# Reading a nanobody interface with a YARHG domain-containing protein

A glutamine in a target loop lies at the heart of this site, offering both a hydrogen-bonding amide and a side chain to lean against. The target is a YARHG domain-containing protein from Alphaproteobacteria, and the binder is a nanobody. All structures and outcomes here are computational predictions, untested in the laboratory.

Target sequence: MTRFTSKLLVPFTLLMIAAGLWQVGGPGQARMEQRDDRRMQDLQNLAAYLICDAREAPQAHCGTQPRQTDRFTQEPFTISETQVCANFEQPERIAELFGAQVSNGCLALK

Starting nanobody: EVQLVESGGGLVQAGGSLRLSCVASGIITDFLQMAWYRQPPGNERDWVATIYKKVTFYADSVKGRFTVSRDNAKNTLYLQMNSLEPEDTATYYCWDTNRKIWGQGTLVTVSS

A model of the two together, with the target as the first chain:
């Protein structure tokens, strides 16, 4: 009885672990989410810097200049008069997390 | 169709300076995001500097030594390179981010 029960326990435990990894998306999904989270931080810093620079008064200082490129692909973030944009791997997740601040991978500069 | 033509590359001794030019066949405005890239021999193309309006951004490896500027009246983007090092040896490319156009490149060789 113990040998039979032990033989079922290990495969069942491995199946539960595999099912758990399936539900959370695994290591590849976590890395995509981490890259997009850092892109969002970099994009927010760039937007804040550009807004500050556009309003510079005689006593204003805008702090350390942020990076202008995607740290993973080295492509420049796109800058226009009204917005800054990044290429997110999962833009729908970013839109869910940040709501109205982000539209189609872009932050407004107003 | 707009074309970008780089010039001003050449051979220079370490510690020297060089000014690159990128002339566009079309109109350049302050609202164009333009950039310089470089490709060292046998390596991938690396970002060097970006200009948008009067705001400039630089790669850490060139910050303080290189200056990007633009003359819209001449449709020209510039890269002033000072305190050159052998590691700066590369083909330098002009990039128009909005139109997604590359120039043909200009070779810079820095000797020790």
């Amino acid at each position: 009885m113990t040998r039979f029960t032990s033989k079922l326990l290990v495969p069942f435990t491995l199946l539960m672990i595999a099912a758990g990894l399936w539900q959370v998306g695994g290591p590849g999904q976590a890395r995509m989410e981490q890259r997009d989270d850092r892109r969002m931080q970099d994009l927010q810093n760039l937007a804040a810097y550009l807004i500050c620079d556009a309003r510079e008064a005689p006593q204003a200082h805008c702090g350390t200049q942020p990076r202008q490129t995607d740290r993973f692909t080295q492509e420049p973030f796109t800058i226009s008069e009204t917005q800054v944009c990044a290429n997110f791997e999962q833009p729908e997740r970013i839109a869910e997390l940040f709501g109205a601040q982000v539209s189609n991978g872009c932050l407004a500069l107003k | 169709e707009v074309q970008l033509v780089e010039s001003g590359g050449g051979l220079v001794q370490a510690g020297g300076s060089l000014r690159l030019s990128c002339v566009a066949s079309g109109i350049i405005t302050d609202f164009l995001q333009m950039a310089w890239y470089r490709q060292p021999p046998g390596n991938e193309r690396d970002w060097v500097a970006t200009i948008y309006k009067k705001v400039t951004f630089y790669a850490d490896s060139v910050k303080g030594r290189f200056t990007v500027s633009r003359d819209n009246a001449k449709n020209t983007l510039y890269l002033q390179m000072n305190s050159l090092e052998p590691e700066d040896t590369a083909t330098y490319y002009c990039w128009d981010t909005n139109r997604k156009i590359w120039g043909q490149g200009t070779l810079v060789t820095v000797s020790s």

Numbering is sequential along each chain, with no antibody scheme applied. That glutamine is target Gln68, which meets Thr50 and Phe57 of the binder's second complementarity-determining region (CDR2). Binder Phe31, Gln33, Tyr37 and Tyr52 line the target loop from Pro76 to Glu81, while framework Trp47 rests against target Thr69.

## Phe31Asn

Phe31Asn in CDR1 scores above the starting design and is carried forward. The phenyl ring lies against target Glu81, whereas asparagine only grazes it. A polar amide may be more comfortable beside a carboxylate, but the contacts alone do not explain the gain.

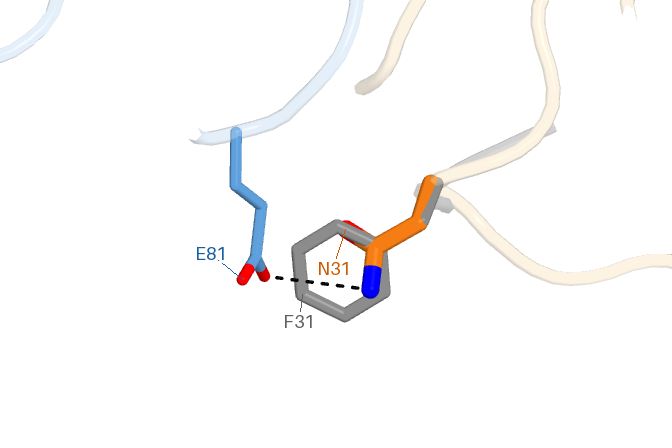
Phe31Asn beside target Glu81, with the old side chain in gray, the new one in orange and the target in blue. Each close-up shows one of several predicted models, with close polar atoms joined by dashes; the text counts only contacts that most of the models share.

## Tyr52Leu

Tyr52Leu in CDR2 is predicted to bind far worse than the best design so far. Tyrosine covers target Ile79 and Ser80 and hydrogen-bonds to the backbone of Ser80 and Glu81. With leucine, the binder has no reliable placement, perhaps because a short, branched chain cannot replace a broad ring.

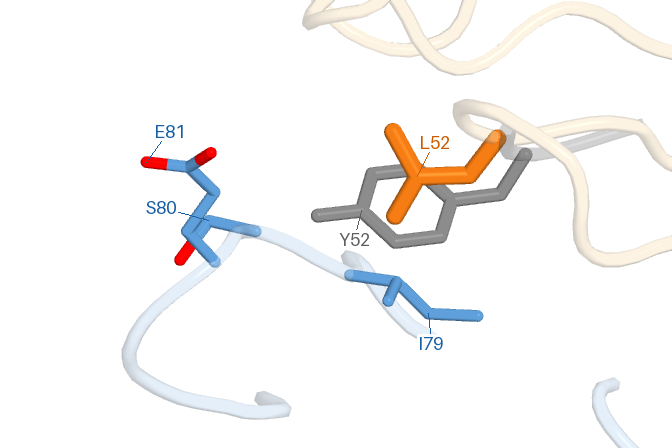
Tyr52Leu with target Ile79, Ser80 and Glu81.

## Phe57Met

Phe57Met, also in CDR2, is expected to reduce affinity sharply, so phenylalanine stays. Its ring fits against target Leu46, in a helix, and loop residues Gln65 and Gln68. Methionine leaves the binding mode uncertain, which suggests that a flexible hydrophobic chain is not enough.

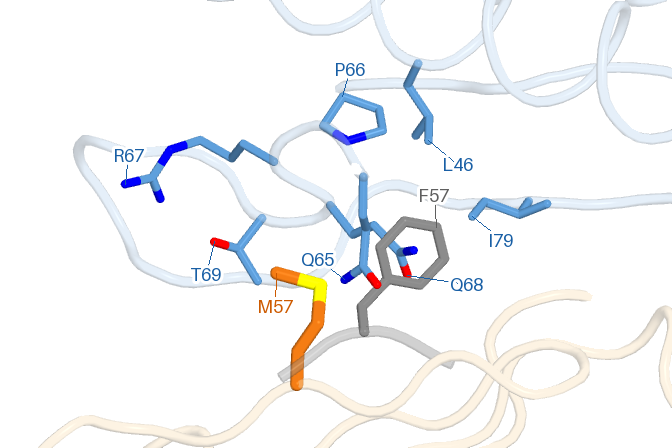
Phe57Met among target residues including Leu46, Gln65 and Gln68.

## Thr56Leu

The CDR2 candidate Thr56Leu scores below the best design so far and is dropped. Both residues hydrogen-bond to target Gln65 through their own backbone, so the contacts leave the loss unexplained. Threonine's beta-branching or polarity may better suit the local structure.

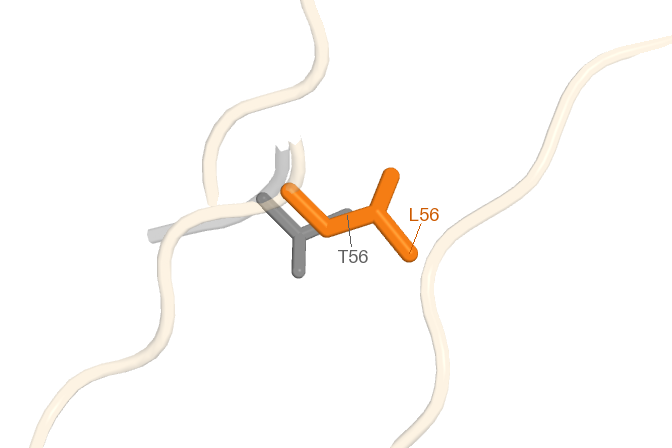
Thr56Leu, with no target residue near enough to be drawn.

## Gln33Glu

Gln33Glu in CDR1 is predicted to be severely damaging. Glutamine hydrogen-bonds to the backbone of target Phe77 and Ile79 and leans on Ile79, while the glutamate variant cannot be docked with confidence. Glutamate has nearly the same shape, but it is charged and cannot donate a hydrogen bond, probably making it a poor partner for backbone carbonyls.

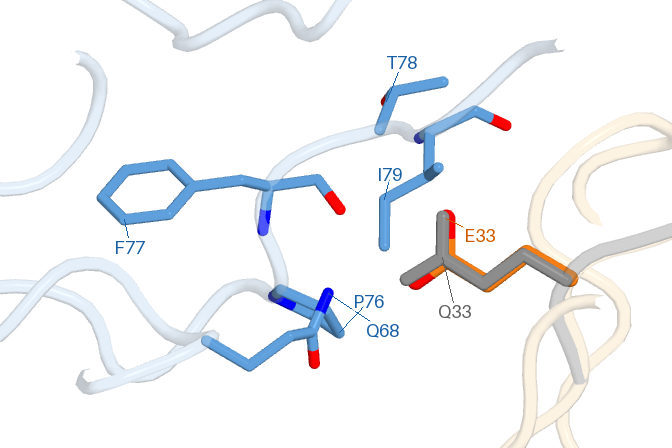
Gln33Glu laid onto the earlier design's pose, near target Phe77, Thr78 and Ile79.

## Asn31Tyr, Gln33Met, Thr50Phe and Phe57Gln

Together, Asn31Tyr, Gln33Met, Thr50Phe and Phe57Gln score far below the best design so far, and none is kept. No dependable complex emerges. The candidate removes the amide that bonds to the target backbone, the hydroxyl that bonds to target Gln68 and the ring beside target Leu46, so the blame cannot be apportioned.

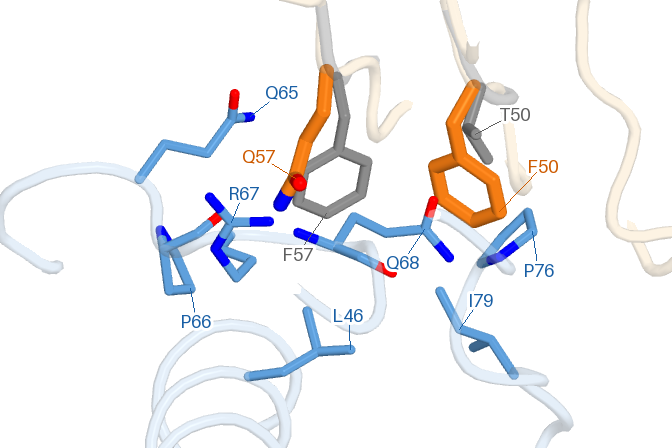
Phe57Gln and Thr50Phe laid onto the earlier design's pose, near target Leu46, Gln65, Gln68 and Ile79.

## Phe57Leu

Phe57Leu is expected to hurt badly. The ring's fit against target Leu46, Gln65 and Gln68 gives way to an unresolved binding mode. Leucine, like methionine, is hydrophobic but lacks a flat face, which may be what these glutamines favor.

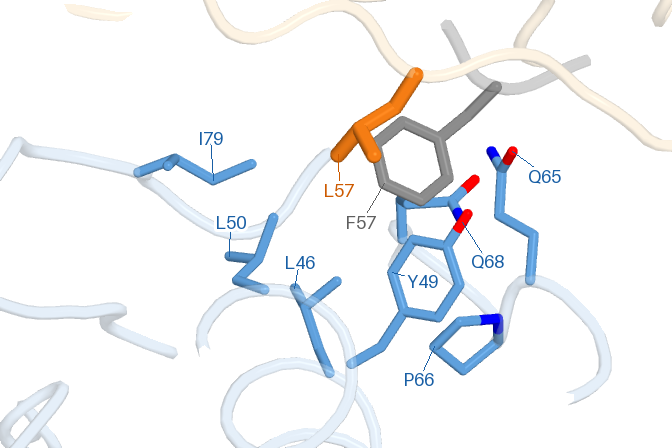
Phe57Leu with target Leu46, Gln65, Gln68 and their neighbors.

## Thr97Trp

With Thr97Trp in CDR3, the nanobody is predicted to bind much worse. Threonine only brushes target Pro76 and Thr78, and the tryptophan variant finds no convincing position. Light contact need not mean spare room, and the indole may simply be too large.

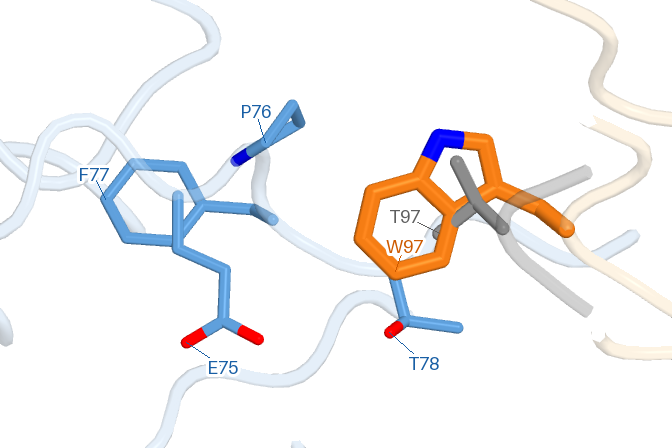
Thr97Trp beside the target stretch from Glu75 to Thr78.

## Asn31Asp

Asn31Asp is predicted to be tolerated, with no clear gain, so asparagine remains. Aspartate gives up the faint contact with target Glu81 and has no lasting partner, while binder Phe57 gains contact with target Ile79. Placing a negative charge near Glu81 at no apparent cost suggests that position 31 is peripheral.

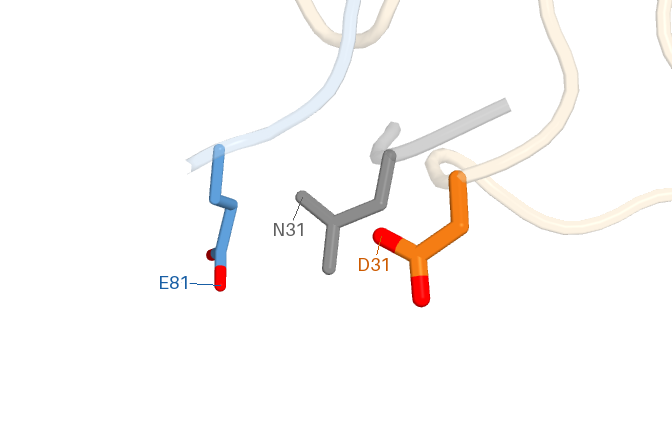
Asn31Asp near target Glu81.

## Tyr52Pro

Tyr52Pro is expected to reduce affinity greatly and is discarded. The binder's position becomes doubtful without the tyrosine that spans target Ile79 to Glu81. Proline also restricts the backbone and lacks an amide hydrogen, so it may distort CDR2 as well.

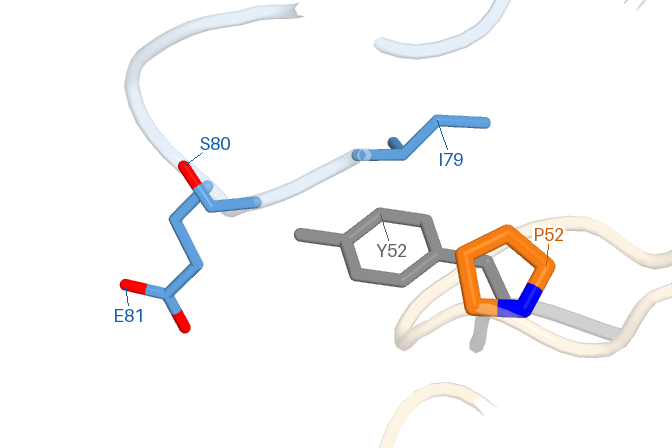
Tyr52Pro opposite target Ile79, Ser80 and Glu81.

## Asn31Tyr

Asn31Tyr alone scores about level with the best design so far and is not adopted. Tyrosine lies against target Glu81, which asparagine scarcely reaches, yet the added contact brings no benefit. Since this ring is tolerated, bulk alone is unlikely to explain the starting phenylalanine's lower standing.

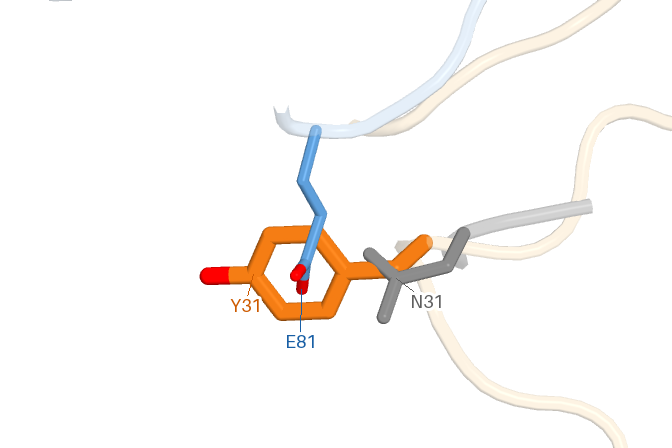
Asn31Tyr next to target Glu81.

## Thr50Ile, Thr56Gly, Phe57Leu and Tyr58Arg

The CDR2 combination of Thr50Ile, Thr56Gly, Phe57Leu and Tyr58Arg is predicted to be highly damaging. The original residues meet target Leu46, Gln65 and Gln68, although Tyr58 only skims Gln65, and the variant yields no trustworthy arrangement. Phe57Leu causes a large loss by itself, so this says little about the other substitutions.

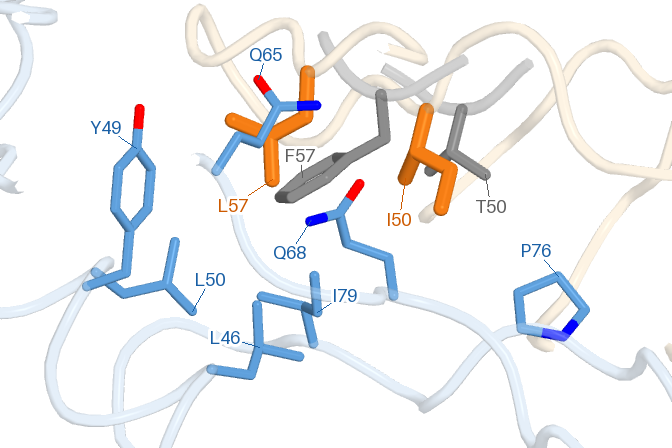
Phe57Leu and Thr50Ile with target residues including Leu46, Gln65, Gln68 and Pro76.

## Val55Thr

Val55Thr in CDR2 is expected to leave affinity about unchanged, and valine stays. Valine sits loosely by target Tyr49, Leu50, Asp53 and Gln65, whereas threonine hydrogen-bonds to Asp53. The new bond may only repay the cost of stripping water from both groups.

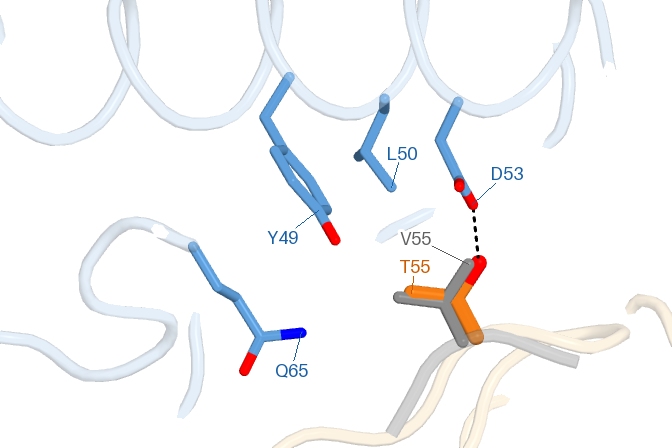
Val55Thr facing target Tyr49, Leu50, Asp53 and Gln65.

## Tyr52Trp

Tyr52Trp is expected to enhance affinity, and this candidate becomes the best design so far. Tryptophan loses tyrosine's hydrogen bonds to the target backbone but extends the packing from Ile79 and Ser80 to Glu81. Considered alongside leucine and proline, this suggests that aromatic surface matters more here than the hydroxyl.

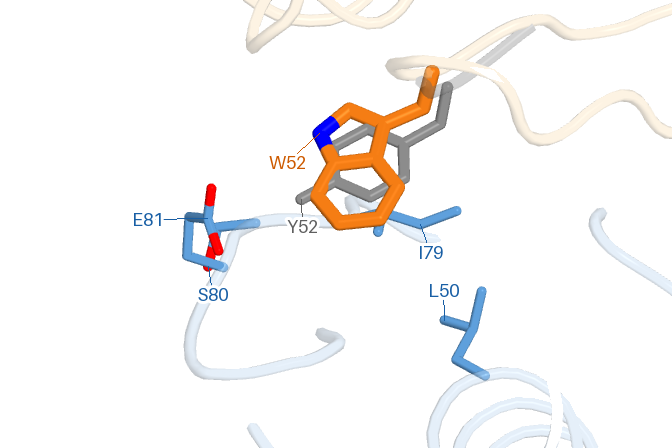
Tyr52Trp alongside target Ile79, Ser80 and Glu81.

## Trp52Lys

Trp52Lys scores far below the best design so far, so tryptophan is retained. The indole's coverage of target Ile79 to Glu81 is replaced by no well-defined interface. Lysine could in principle pair with Glu81, but charge apparently cannot stand in for the ring.

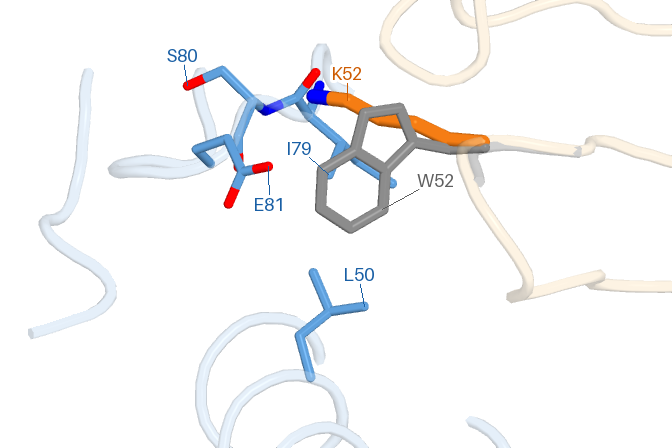
Trp52Lys laid onto the earlier design's pose, by target Ile79, Ser80 and Glu81.

## Thr97Val

Thr97Val is predicted to be advantageous and is carried forward. Swapping a hydroxyl for a methyl turns a glancing approach to target Pro76 and Thr78 into close contact with Pro76. The proline's nonpolar ring seems to suit a hydrophobic neighbor, provided it is more compact than tryptophan.

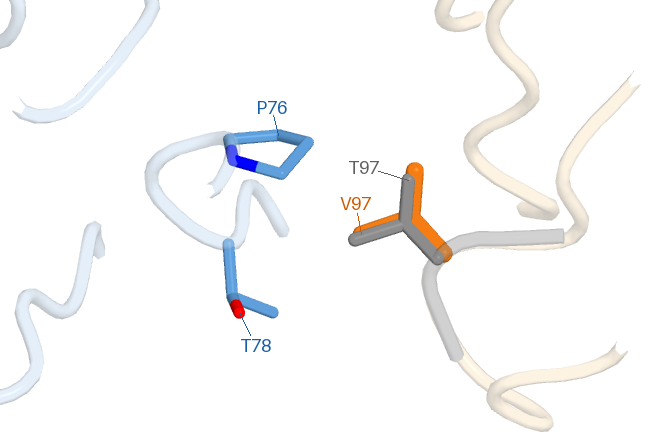
Thr97Val with target Pro76 and Thr78.

## Phe57Tyr

The Phe57Tyr candidate is predicted to bind far worse and is set aside. In the best design so far, phenylalanine is surrounded by target Leu46, Tyr49, Gln65, Gln68 and Ile79. Adding just a hydroxyl makes the complex uncertain, plausibly because that group finds neither room nor a partner.

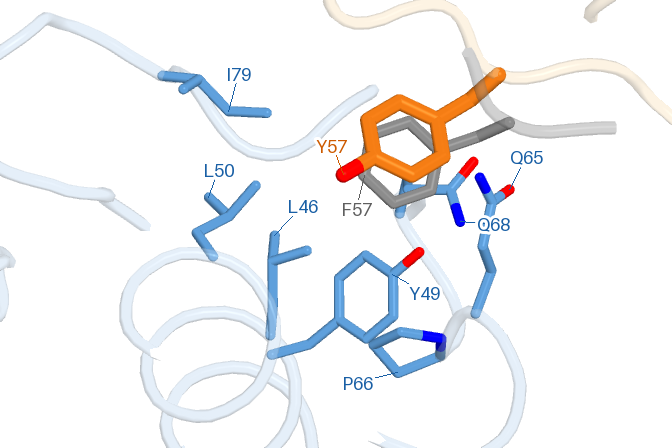
Phe57Tyr amid target Leu46, Tyr49, Gln65, Gln68 and Ile79.

## Ile28Gly, Asn31Leu, Leu32Lys and Val55Leu

As a group, Ile28Gly, Asn31Leu, Leu32Lys and Val55Leu are expected to help, and all are kept. None of the new CDR1 residues holds a stable contact with the target, while the longer Leu55 settles against target Asp53. Binder Lys53 loses its packing against target Glu81, as does binder Phe57 against target Tyr49. The gain could come from Leu55 or from a reshaped CDR1, as no substitution is isolated.

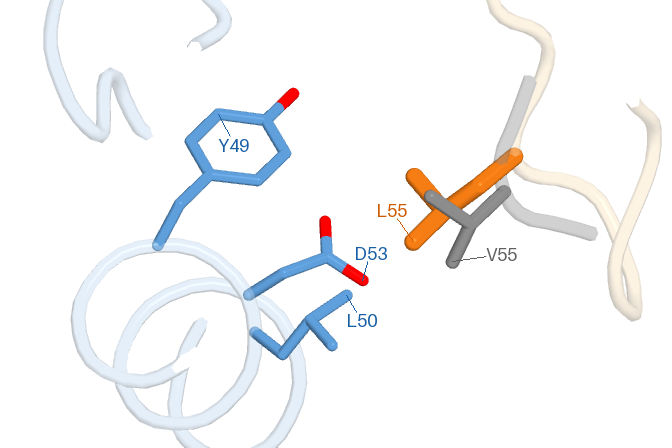
Val55Leu beside target Tyr49, Leu50 and Asp53.

## Phe57Leu alongside Leu55

In this new background, Phe57Leu scores far below the best design so far and is rejected. Leucine touches target Gln68 and Thr69 but gives up Leu46 and Gln65. Although binder Leu55 gains target Tyr49, framework Tyr37 and Asp46 lose their hydrogen bonds to target Gln74, and Tyr37 parts from target Pro76. These distant losses suggest that the phenyl ring helps seat the whole nanobody.

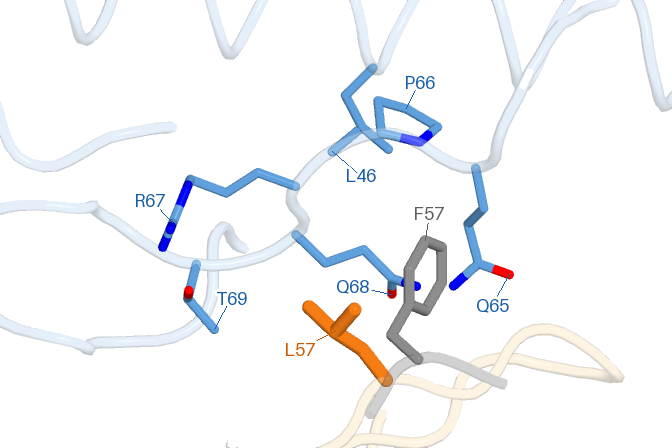
Phe57Leu near target Leu46, Gln65, Gln68 and Thr69.

## The resulting design

The overall best design carries Ile28Gly, Phe31Leu, Leu32Lys, Tyr52Trp, Val55Leu and Thr97Val. It is predicted to bind far better than the start, though confidence in its modelled interface is only moderate.

Final sequence: EVQLVESGGGLVQAGGSLRLSCVASGIGTDLKQMAWYRQPPGNERDWVATIWKKLTFYADSVKGRFTVSRDNAKNTLYLQMNSLEPEDTATYYCWDVNRKIWGQGTLVTVSS

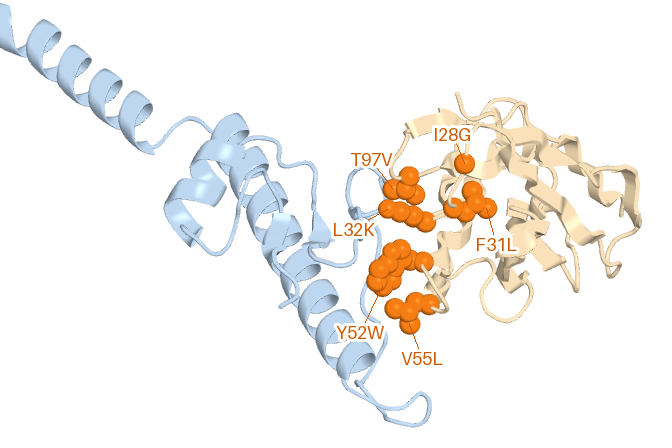
The final complex, with the target in pale blue, the binder in pale orange and side chains that differ from the start as orange spheres.

## What this target wants from a binder

The predictions favor aromatic anchors in CDR2. Binder position 57 needs phenylalanine against target Leu46, Gln65 and Gln68, with methionine, leucine and even tyrosine faring far worse. Position 52 needs a broad ring over target Ile79 to Glu81, preferably tryptophan.

They also favor glutamine at binder position 33, bonding to the target backbone, and a small hydrophobic residue such as valine at 97, against target Pro76. Threonine is preferred to leucine at 56, while position 31 accepts varied chemistry. Leucine at 55 is supported only as part of a group.

Other modelled contacts are never tested alone but seem worth preserving. These include binder Thr50 with target Gln68, a salt bridge from binder Lys53 to target Glu81, and framework Tyr37, Asp46 and Trp47 along target Thr69, Gln74 and Pro76.

The predictions argue against altering the binder's Phe57, removing the ring at 52, placing an acid at 33 or crowding 97 with a bulky side chain.